Antibody Fv variants against a bacterial WYL domain

The target was a WYL domain-containing protein from bacteria, and the binder was an antibody Fv.

Target sequence: MNLDEKKAVRILYTNYRGETALRVVYPERIVFDSTDWHPEQQWLLEAFDQDRGAVRLFAMKDIKAWVEME

Starting Fv: VH: QVQLVQSGAEVKKPGASVKVSCKASGYNFRRKPINWVRQAPGQGLEWMGWIIFVVQLTNYAQKVQGRVTMTADTSTSTAYMDLRSLRSDDTAVYYCARLKVDDDDGSPIGMDVWGQGTTVTVSS VL: DIVMTQTPLSLSVTPGQPASISCKSSQSLLASDGKYRLYWYLQKPGQPPQLLIYEGSNRFSGVPDRFSGSGSGTDFTLKISRVEAEDVGIYYCMQLLNARATFGQGTKVEIK

Folding the sequences together gives this model.
Amino acid sequence: MNLDEKKAVRILYTNYRGETALRVVYPERIVFDSTDWHPEQQWLLEAFDQDRGAVRLFAMKDIKAWVEME
Amino acid sequence: QVQLVQSGAEVKKPGASVKVSCKASGYNFRRKPINWVRQAPGQGLEWMGWIIFVVQLTNYAQKVQGRVTMTADTSTSTAYMDLRSLRSDDTAVYYCARLKVDDDDGSPIGMDVWGQGTTVTVSS
Amino acid sequence: DIVMTQTPLSLSVTPGQPASISCKSSQSLLASDGKYRLYWYLQKPGQPPQLLIYEGSNRFSGVPDRFSGSGSGTDFTLKISRVEAEDVGIYYCMQLLNARATFGQGTKVEIK
Repeated sequence: MNLDEKKAVRILYTNYRGETALRVVYPERIVFDSTDWHPEQQWLLEAFDQDRGAVRLFAMKDIKAWVEME
Repeated sequence: QVQLVQSGAEVKKPGASVKVSCKASGYNFRRKPINWVRQAPGQGLEWMGWIIFVVQLTNYAQKVQGRVTMTADTSTSTAYMDLRSLRSDDTAVYYCARLKVDDDDGSPIGMDVWGQGTTVTVSS
Repeated sequence: DIVMTQTPLSLSVTPGQPASISCKSSQSLLASDGKYRLYWYLQKPGQPPQLLIYEGSNRFSGVPDRFSGSGSGTDFTLKISRVEAEDVGIYYCMQLLNARATFGQGTKVEIK
């Protein structure tokens, strides 16, 4: 699927270092998995992070808010 | 070691299509883009777009939108770039390149590994 | 798309002398994380490009310290403090804002 065909959302996300910021992401799916920074398995949002230019895994517990864009 | 290995040179006529392959090895690139960049003879670098394997997500440069299709086969770790309705000004060396990201914060470090290039010649 | 303009397009340098290449973007390259999405590449004759500088000023692994990047906003500079024969090639700046790339026209560096 082309990125132009997908809808972005904004998430208020607290990262590993405790920094909280709005991220523009394109959600794909929720997976139960681990990451390099979270060795224990947990629910993760797999989403394209536009500012970083890659698909990333966001810990669901650290998403503080979710806002649809227009 | 990280490698991108591309398919061999192609000679095509105007109006035909070409499909270039790029096999990746030596790292996990499921969630990171493979970029396609071309260079016409004696000219600069031109970005064409990227694909992310795990979700078959694509983003194309405006100038090739509608003529290009990028796909990937996750089981063979191979990306493909299909360019249709070829014109003589599509004659170029076509590169694939991975985007390296910072392991800590995910910041894009840049295109650090490139394929060897695939020469595509479009002539009558 | 963001336009990247390099000057000069060609540069002839005596070995051991400095070189400086300018890159200007049509809009700010500052991303939301406070980092610039500005990169420098060298393409040596007959080779694919190789990464030199990322985020405006960080040297990529293995790049000699005679290469340095600086700048902010829309104006960026690559400097080679003492040009060596192995530095011959075409230098490109690239922006990568919003996951879309554009390259400058390239600057050819030659030894005279």

The site ran from the target's N-terminus (M1 to L3) across a hydrophobic strand surface (F48, A54, V55, L57), with E28, E46 and a loop carrying D51 and R52 around it. Numbering is sequential along each chain, so it differs from standard antibody schemes. All structures and outcomes here were computed, and none came from an experiment. Each design was built on and compared with the parent sequence, meaning the best one up to that point.

Design 1. The first swap was heavy-chain V55Y in CDR-H2, where the valine rested against target E28. The mutation was predicted to compromise affinity severely. No reliable bound structure emerged, so there were no contacts to explain the drop.

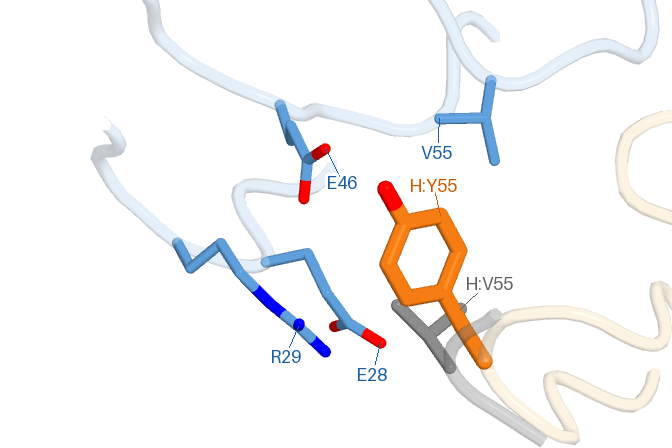
Heavy-chain V55Y near target E28, R29, E46 and V55, with the old side chain gray, the new one orange and target residues blue. These views use one predicted model apiece and draw its polar contacts as dashes; a bond that most other predictions lack is treated as absent in the text.

Design 2. Heavy-chain V54T and D103N changed two peripheral residues: V54 grazed target R29, E46 and V55, and D103 grazed target W37. With both in place, the binder appeared to match the parent's predicted affinity. The new residues touched the target just as lightly, which probably explains the tolerance.

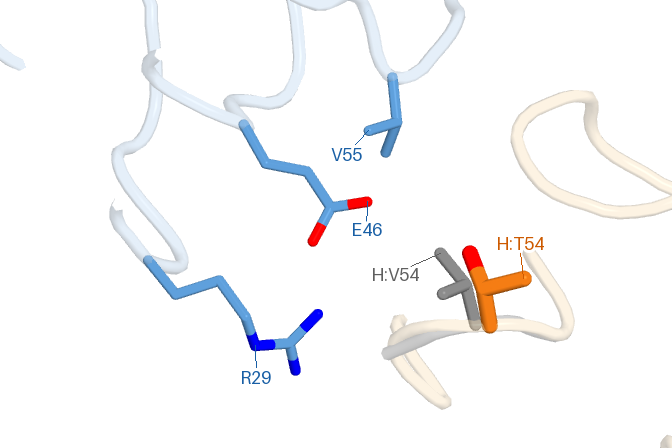
Heavy-chain V54T near target R29, E46 and V55.

Design 3. Heavy-chain T58S came with light-chain A31V. T58 hydrogen-bonded to target N2 and, backbone to backbone, to target M1 and L3, while A31 brushed target D51. My guess from the modelling was that binding stayed about the same. S58 lost the N2 bond but kept the backbone pairing, suggesting that the pairing mattered more. V31 made no lasting contact.

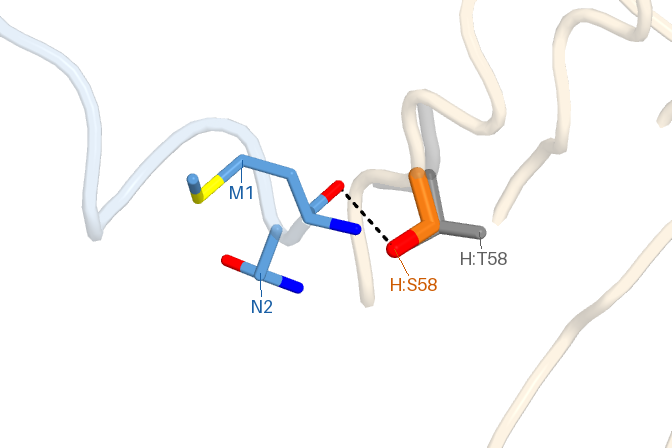
Heavy-chain T58S beside target M1 and N2.

Design 4. Heavy-chain T58N changed that same position, and light-chain D33W replaced an aspartate salt-bridged to target R52. Predicted binding after these swaps was reduced, and the complex could not be modelled with confidence. Trading a charge partner for a bulky indole may have hurt, but the asparagine could also have been responsible.

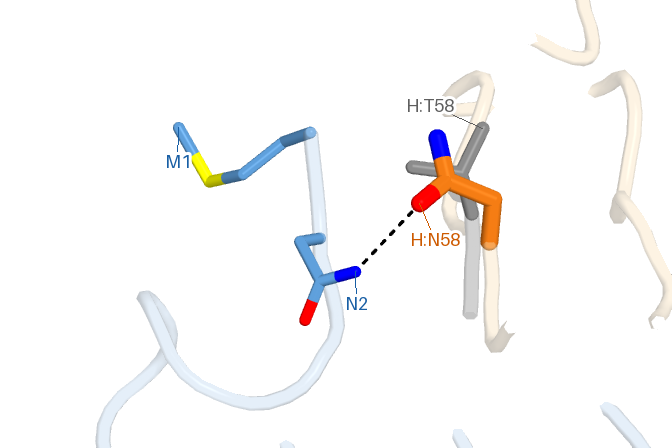
Heavy-chain T58N beside target M1 and N2.

Design 5. Heavy-chain L99F was paired with light-chain A99N. The leucine skimmed target R52 and G53, and the alanine sat against target F48. Versus the parent, this design was predicted to bind worse. Its placement was too uncertain to read contacts from. Both swaps added bulk, so crowding was one possible cause.

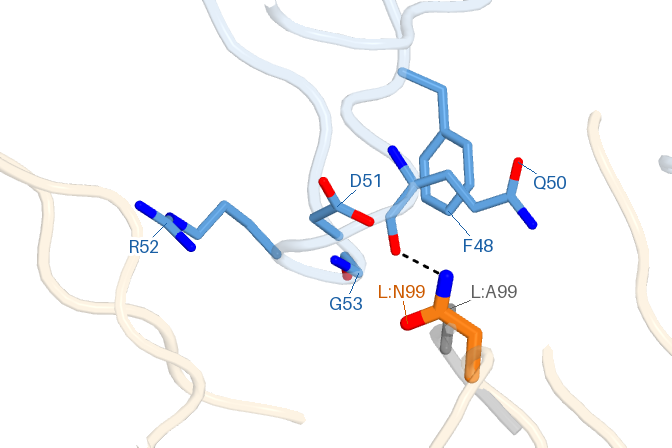
Light-chain A99N near target F48 and the Q50 to G53 loop.

Design 6. Heavy-chain D103S and D105G removed acidic side chains from CDR-H3. D103 had grazed target W37, and D105 had hydrogen-bonded to target R52 through backbone. The mutations spared predicted affinity. Both contacts survived, as one might expect if neither relied on a carboxylate in this parent.

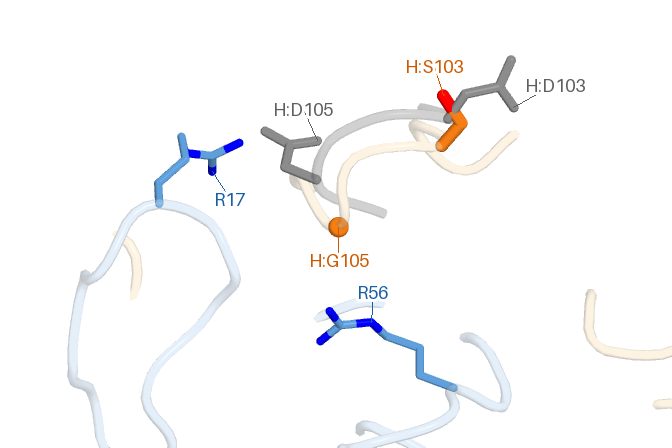
Heavy-chain D103S and D105G with target R17 and R56.

Design 7. Heavy-chain F29A changed a CDR-H1 residue with no stable target contact, and heavy-chain V101S changed one that brushed target A54. With these in place, the binder was predicted to outbind the parent, and both were carried forward. S101 only skimmed target R52 and A54, but heavy-chain D105 gained a hydrogen bond to target N15 and a salt bridge to target R23. The smaller residues may have let the loops settle differently, though neither swap was tested alone.

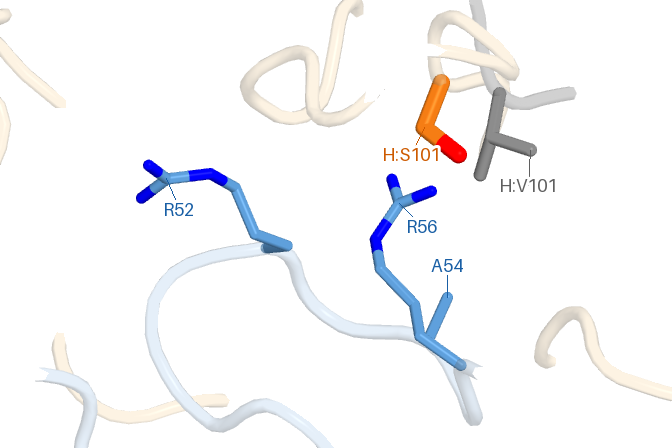
Heavy-chain V101S near target R52, A54 and R56.

Design 8. Heavy-chain D104S replaced a residue that salt-bridged target R17 and leaned on target W37, while light-chain A99G trimmed the alanine against target F48. My reading of the prediction was that binding hardly changed. S104 kept the W37 contact without the salt bridge, and G99 only grazed target Q50 and G53. Neither the R17 bridge nor the alanine's F48 contact seemed essential.

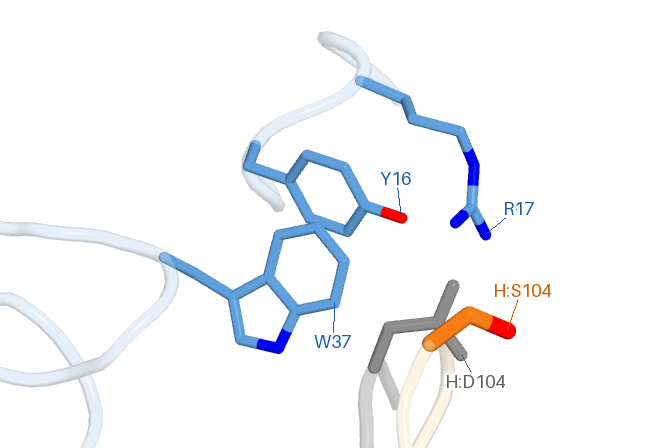
Heavy-chain D104S near target Y16, R17 and W37.

Design 9. Heavy-chain R31W came with heavy-chain T58D, at the position pairing with the target's N-terminus. R31 salt-bridged target E46, lay across target V55 and L57, and paired with the backbone of target V55. Modelled binding after these swaps was sharply reduced. W31 preserved the packing and backbone bond but could not form the salt bridge, while D58 kept the threonine's hydrogen bonds. The lost charge pair was my main suspect, although T58D was not separated from it and heavy-chain D105 also lost target N15 and R23.

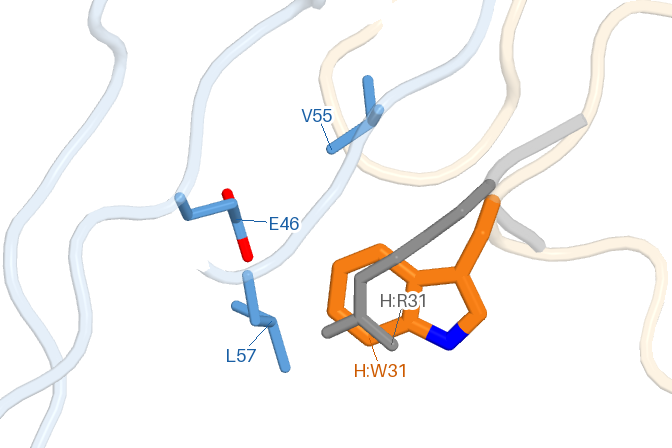
Heavy-chain R31W with target E46, V55 and L57.

Design 10. Heavy-chain I52M changed a residue nestled against target F48 and V55, and heavy-chain T58Q lengthened the side chain bonded to target N2. Versus the parent, the pair was expected to bind worse. M52 kept its partners and added target A54, while Q58 kept the backbone pairing and reached target M1. Those additions did not explain the decline. Possibly the longer, more flexible side chains cost more to immobilize.

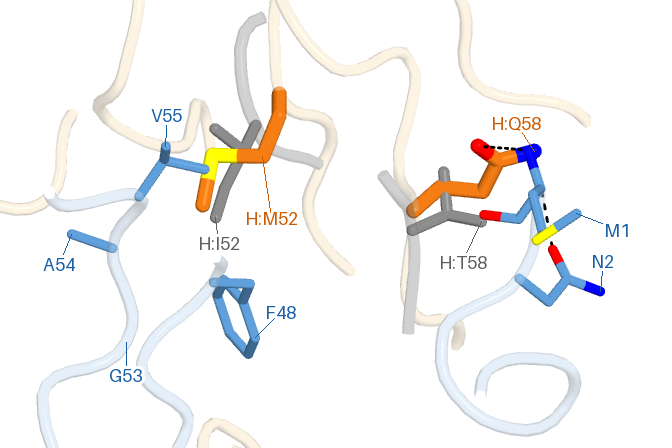
Heavy-chain I52M and T58Q with target M1, N2, F48 and G53 to V55.

Design 11. Heavy-chain G106Y and P108D both lay in CDR-H3, where the glycine skimmed target R52 and the proline pressed against it. The mutations compromised predicted affinity. Y106 reached target R17 and D108 salt-bridged target R52, so the contacts alone looked favorable. The tyrosine may have strained the loop, or the new charge may not have repaid its loss of water.

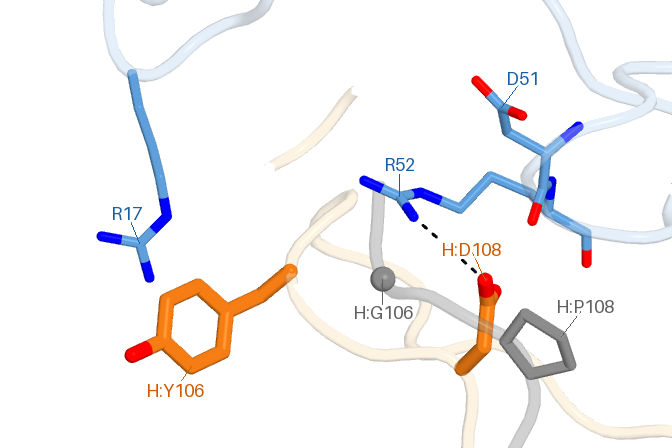
Heavy-chain G106Y and P108D near target R17, D51 and R52.

Design 12. Heavy-chain T58V removed the hydroxyl near target N2, and heavy-chain D104W replaced the aspartate contacting target R17 and W37. With both in place, the modelled binder roughly matched the parent. V58, similar in shape to threonine, kept the backbone pairing and rested on N2. W104 lay against target Y16 and W37, perhaps offsetting the salt bridges lost there and at heavy-chain D105.

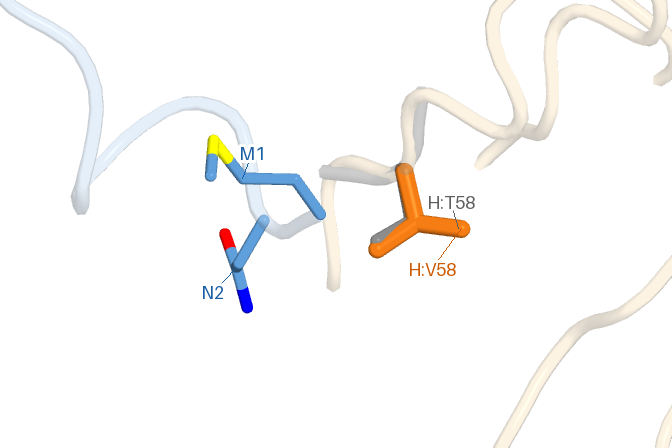
Heavy-chain T58V beside target M1 and N2.

Design 13. Heavy-chain L57S replaced a leucine tucked among target L3, K6 and F48, and light-chain S32Y replaced a serine hydrogen-bonded to target D51. My guess from the modelling was that binding weakened greatly. No trustworthy complex was obtained. Serine would probably have left a gap in a hydrophobic cluster, but the tyrosine could also have crowded the D51 loop.

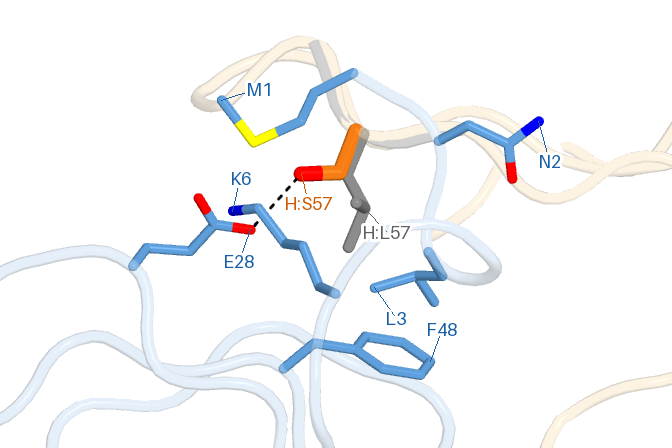
Heavy-chain L57S near target M1 to L3, K6, E28 and F48.

Design 14. Heavy-chain P108S and light-chain A99S changed residues resting on target R52 and F48, respectively. Predicted binding after the swaps was essentially unchanged. S108 kept only slight contact with R52, while S99 hydrogen-bonded to the backbone of target Q50 and G53. Heavy-chain D105 lost its bonds to R52, but neighboring residues gained backbone bonds to it, which may have evened things out.

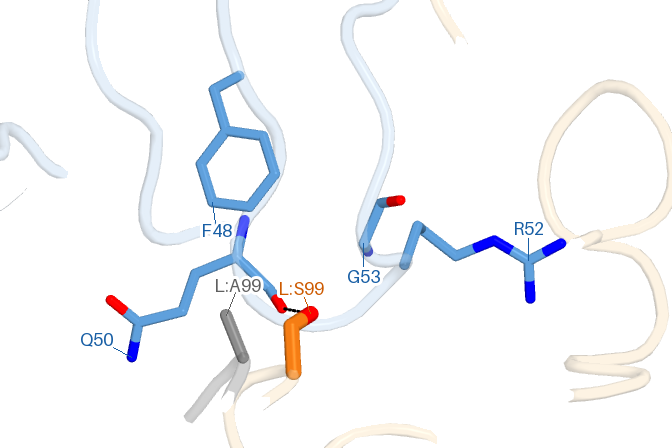
Light-chain A99S near target F48, Q50, R52 and G53.

Design 15. Heavy-chain V55Y returned, again replacing the valine against target E28, now on the parent carrying F29A and V101S. Versus that parent, it was predicted to bind better, and it was kept. The ring spanned target E28 and E46, and heavy-chain V54 settled against target V55. Since the same swap fared so poorly in design 1, its benefit apparently depended on the background. The earlier swaps may have made room, though the contacts did not show how.

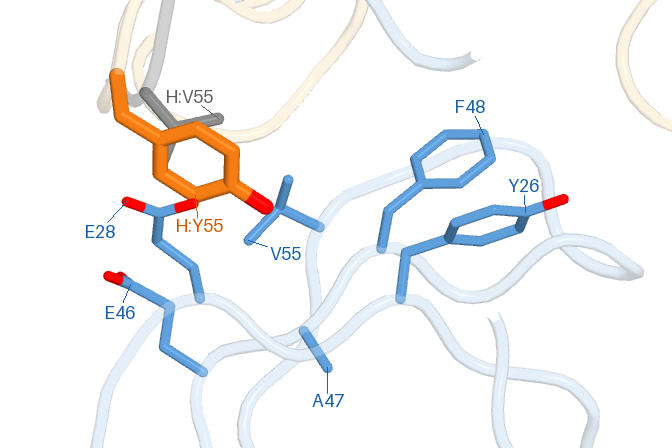
Heavy-chain V55Y among target Y26, E28, E46, A47, F48 and V55.

Design 16. Heavy-chain K32N changed a lysine with no persistent target contact, and heavy-chain G106D changed the glycine skimming target R52. The mutations boosted predicted affinity, and both joined the parent sequence. N32 lightly touched target A54 and R56, and D106 stayed at the edge of R52. Both swaps made the binder more negative, which plausibly suited target R52 and R56, but I could not credit either alone.

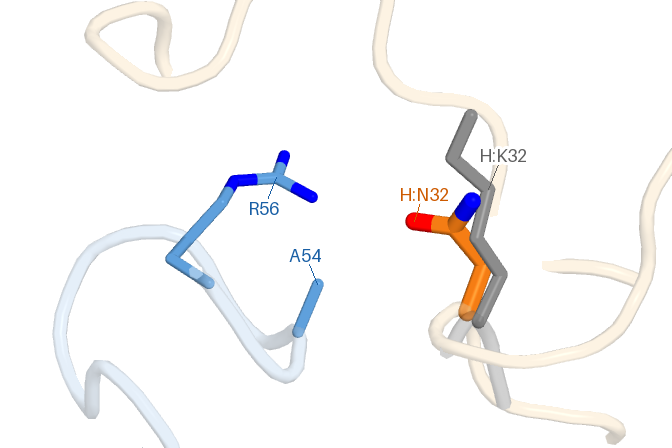
Heavy-chain K32N near target A54 and R56.

Design 17. Heavy-chain D105Y came with D106G, which restored the glycine near target R52. D105 had hydrogen-bonded to target N15, salt-bridged target R23 and made a backbone bond to R52. With these in place, the binder was predicted to underperform the parent. Y105 spread over target Y13, N15, Y16 and R23, and both new residues made backbone bonds to R52. However, the R23 salt bridge was gone, as was one from heavy-chain D104 to target R56. Aromatic packing seemed a poor substitute for negative charge here.

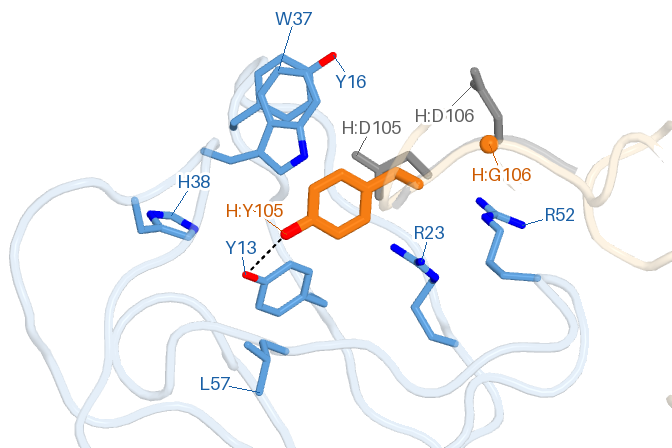
Heavy-chain D105Y and D106G near target Y13, Y16, R23, W37 and R52.

Design 18. Heavy-chain T58V again replaced the threonine bonded to target N2, this time with heavy-chain M111I, at a CDR-H3 position without lasting target contact. My reading of the prediction was that binding strengthened, and both swaps were kept. V58 held the backbone pairing and rested on N2. I111 stayed off the target, yet heavy-chain S101, D102 and D104 gained hydrogen bonds involving backbone with target R52. Isoleucine may have reshaped the loop, but neither swap was isolated.

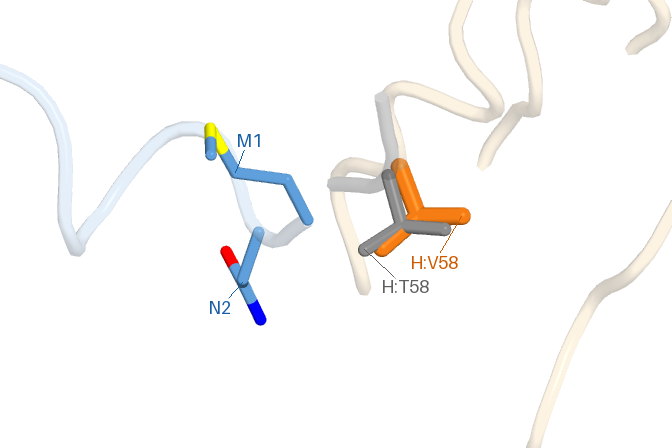
Heavy-chain T58V next to target M1 and N2.

Design 18 was the best overall, with a confidently modelled interface and far better predicted binding than the start. It carried heavy-chain F29A, K32N, V55Y, T58V, V101S, G106D and M111I, and an unchanged light chain.

Final Fv: VH: QVQLVQSGAEVKKPGASVKVSCKASGYNARRNPINWVRQAPGQGLEWMGWIIFVYQLVNYAQKVQGRVTMTADTSTSTAYMDLRSLRSDDTAVYYCARLKSDDDDDSPIGIDVWGQGTTVTVSS VL: DIVMTQTPLSLSVTPGQPASISCKSSQSLLASDGKYRLYWYLQKPGQPPQLLIYEGSNRFSGVPDRFSGSGSGTDFTLKISRVEAEDVGIYYCMQLLNARATFGQGTKVEIK

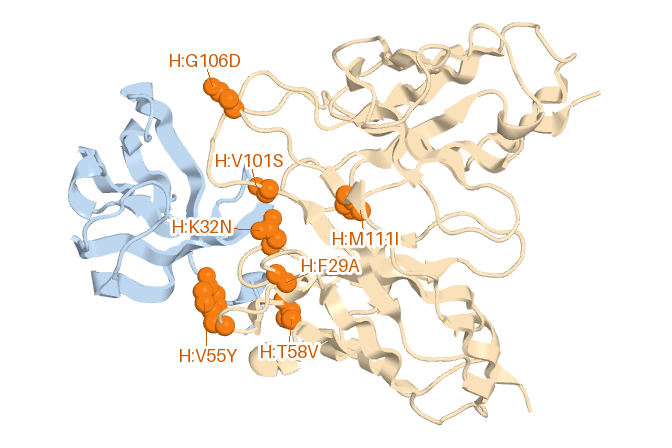
The final complex, with the target pale blue, the binder pale orange and side chains that differ from the start as orange spheres.

The predictions favored hydrophobic heavy-chain W50, I52 and L57 around target F48, with CDR-H2 backbone paired to the target's N-terminus. Heavy-chain position 58 accepted small side chains (threonine, serine or valine), whereas asparagine, aspartate and glutamine appeared only in poorer double swaps. Beside target E46, the models favored a positive heavy-chain R31 and, in the later background, an aromatic heavy-chain Y55.

On the basic side of the site, they favored an acidic CDR-H3. In the final model, heavy-chain D104 and D106 met target R17, heavy-chain D105 met target R23 and R56, and the loop made backbone bonds with target R52. Light-chain S32, D33 and R37 held target D51 and R52, and light-chain position 99 tolerated alanine, glycine or serine.

The changes to avoid, although each came paired with another swap, were shrinking heavy-chain L57, removing the charge of heavy-chain R31, and placing large aromatics at light-chain 32 or 33 or heavy-chain 99, 105 or 106. Extra contacts alone did not guarantee better predicted binding, and residues with little or no target contact were worth varying.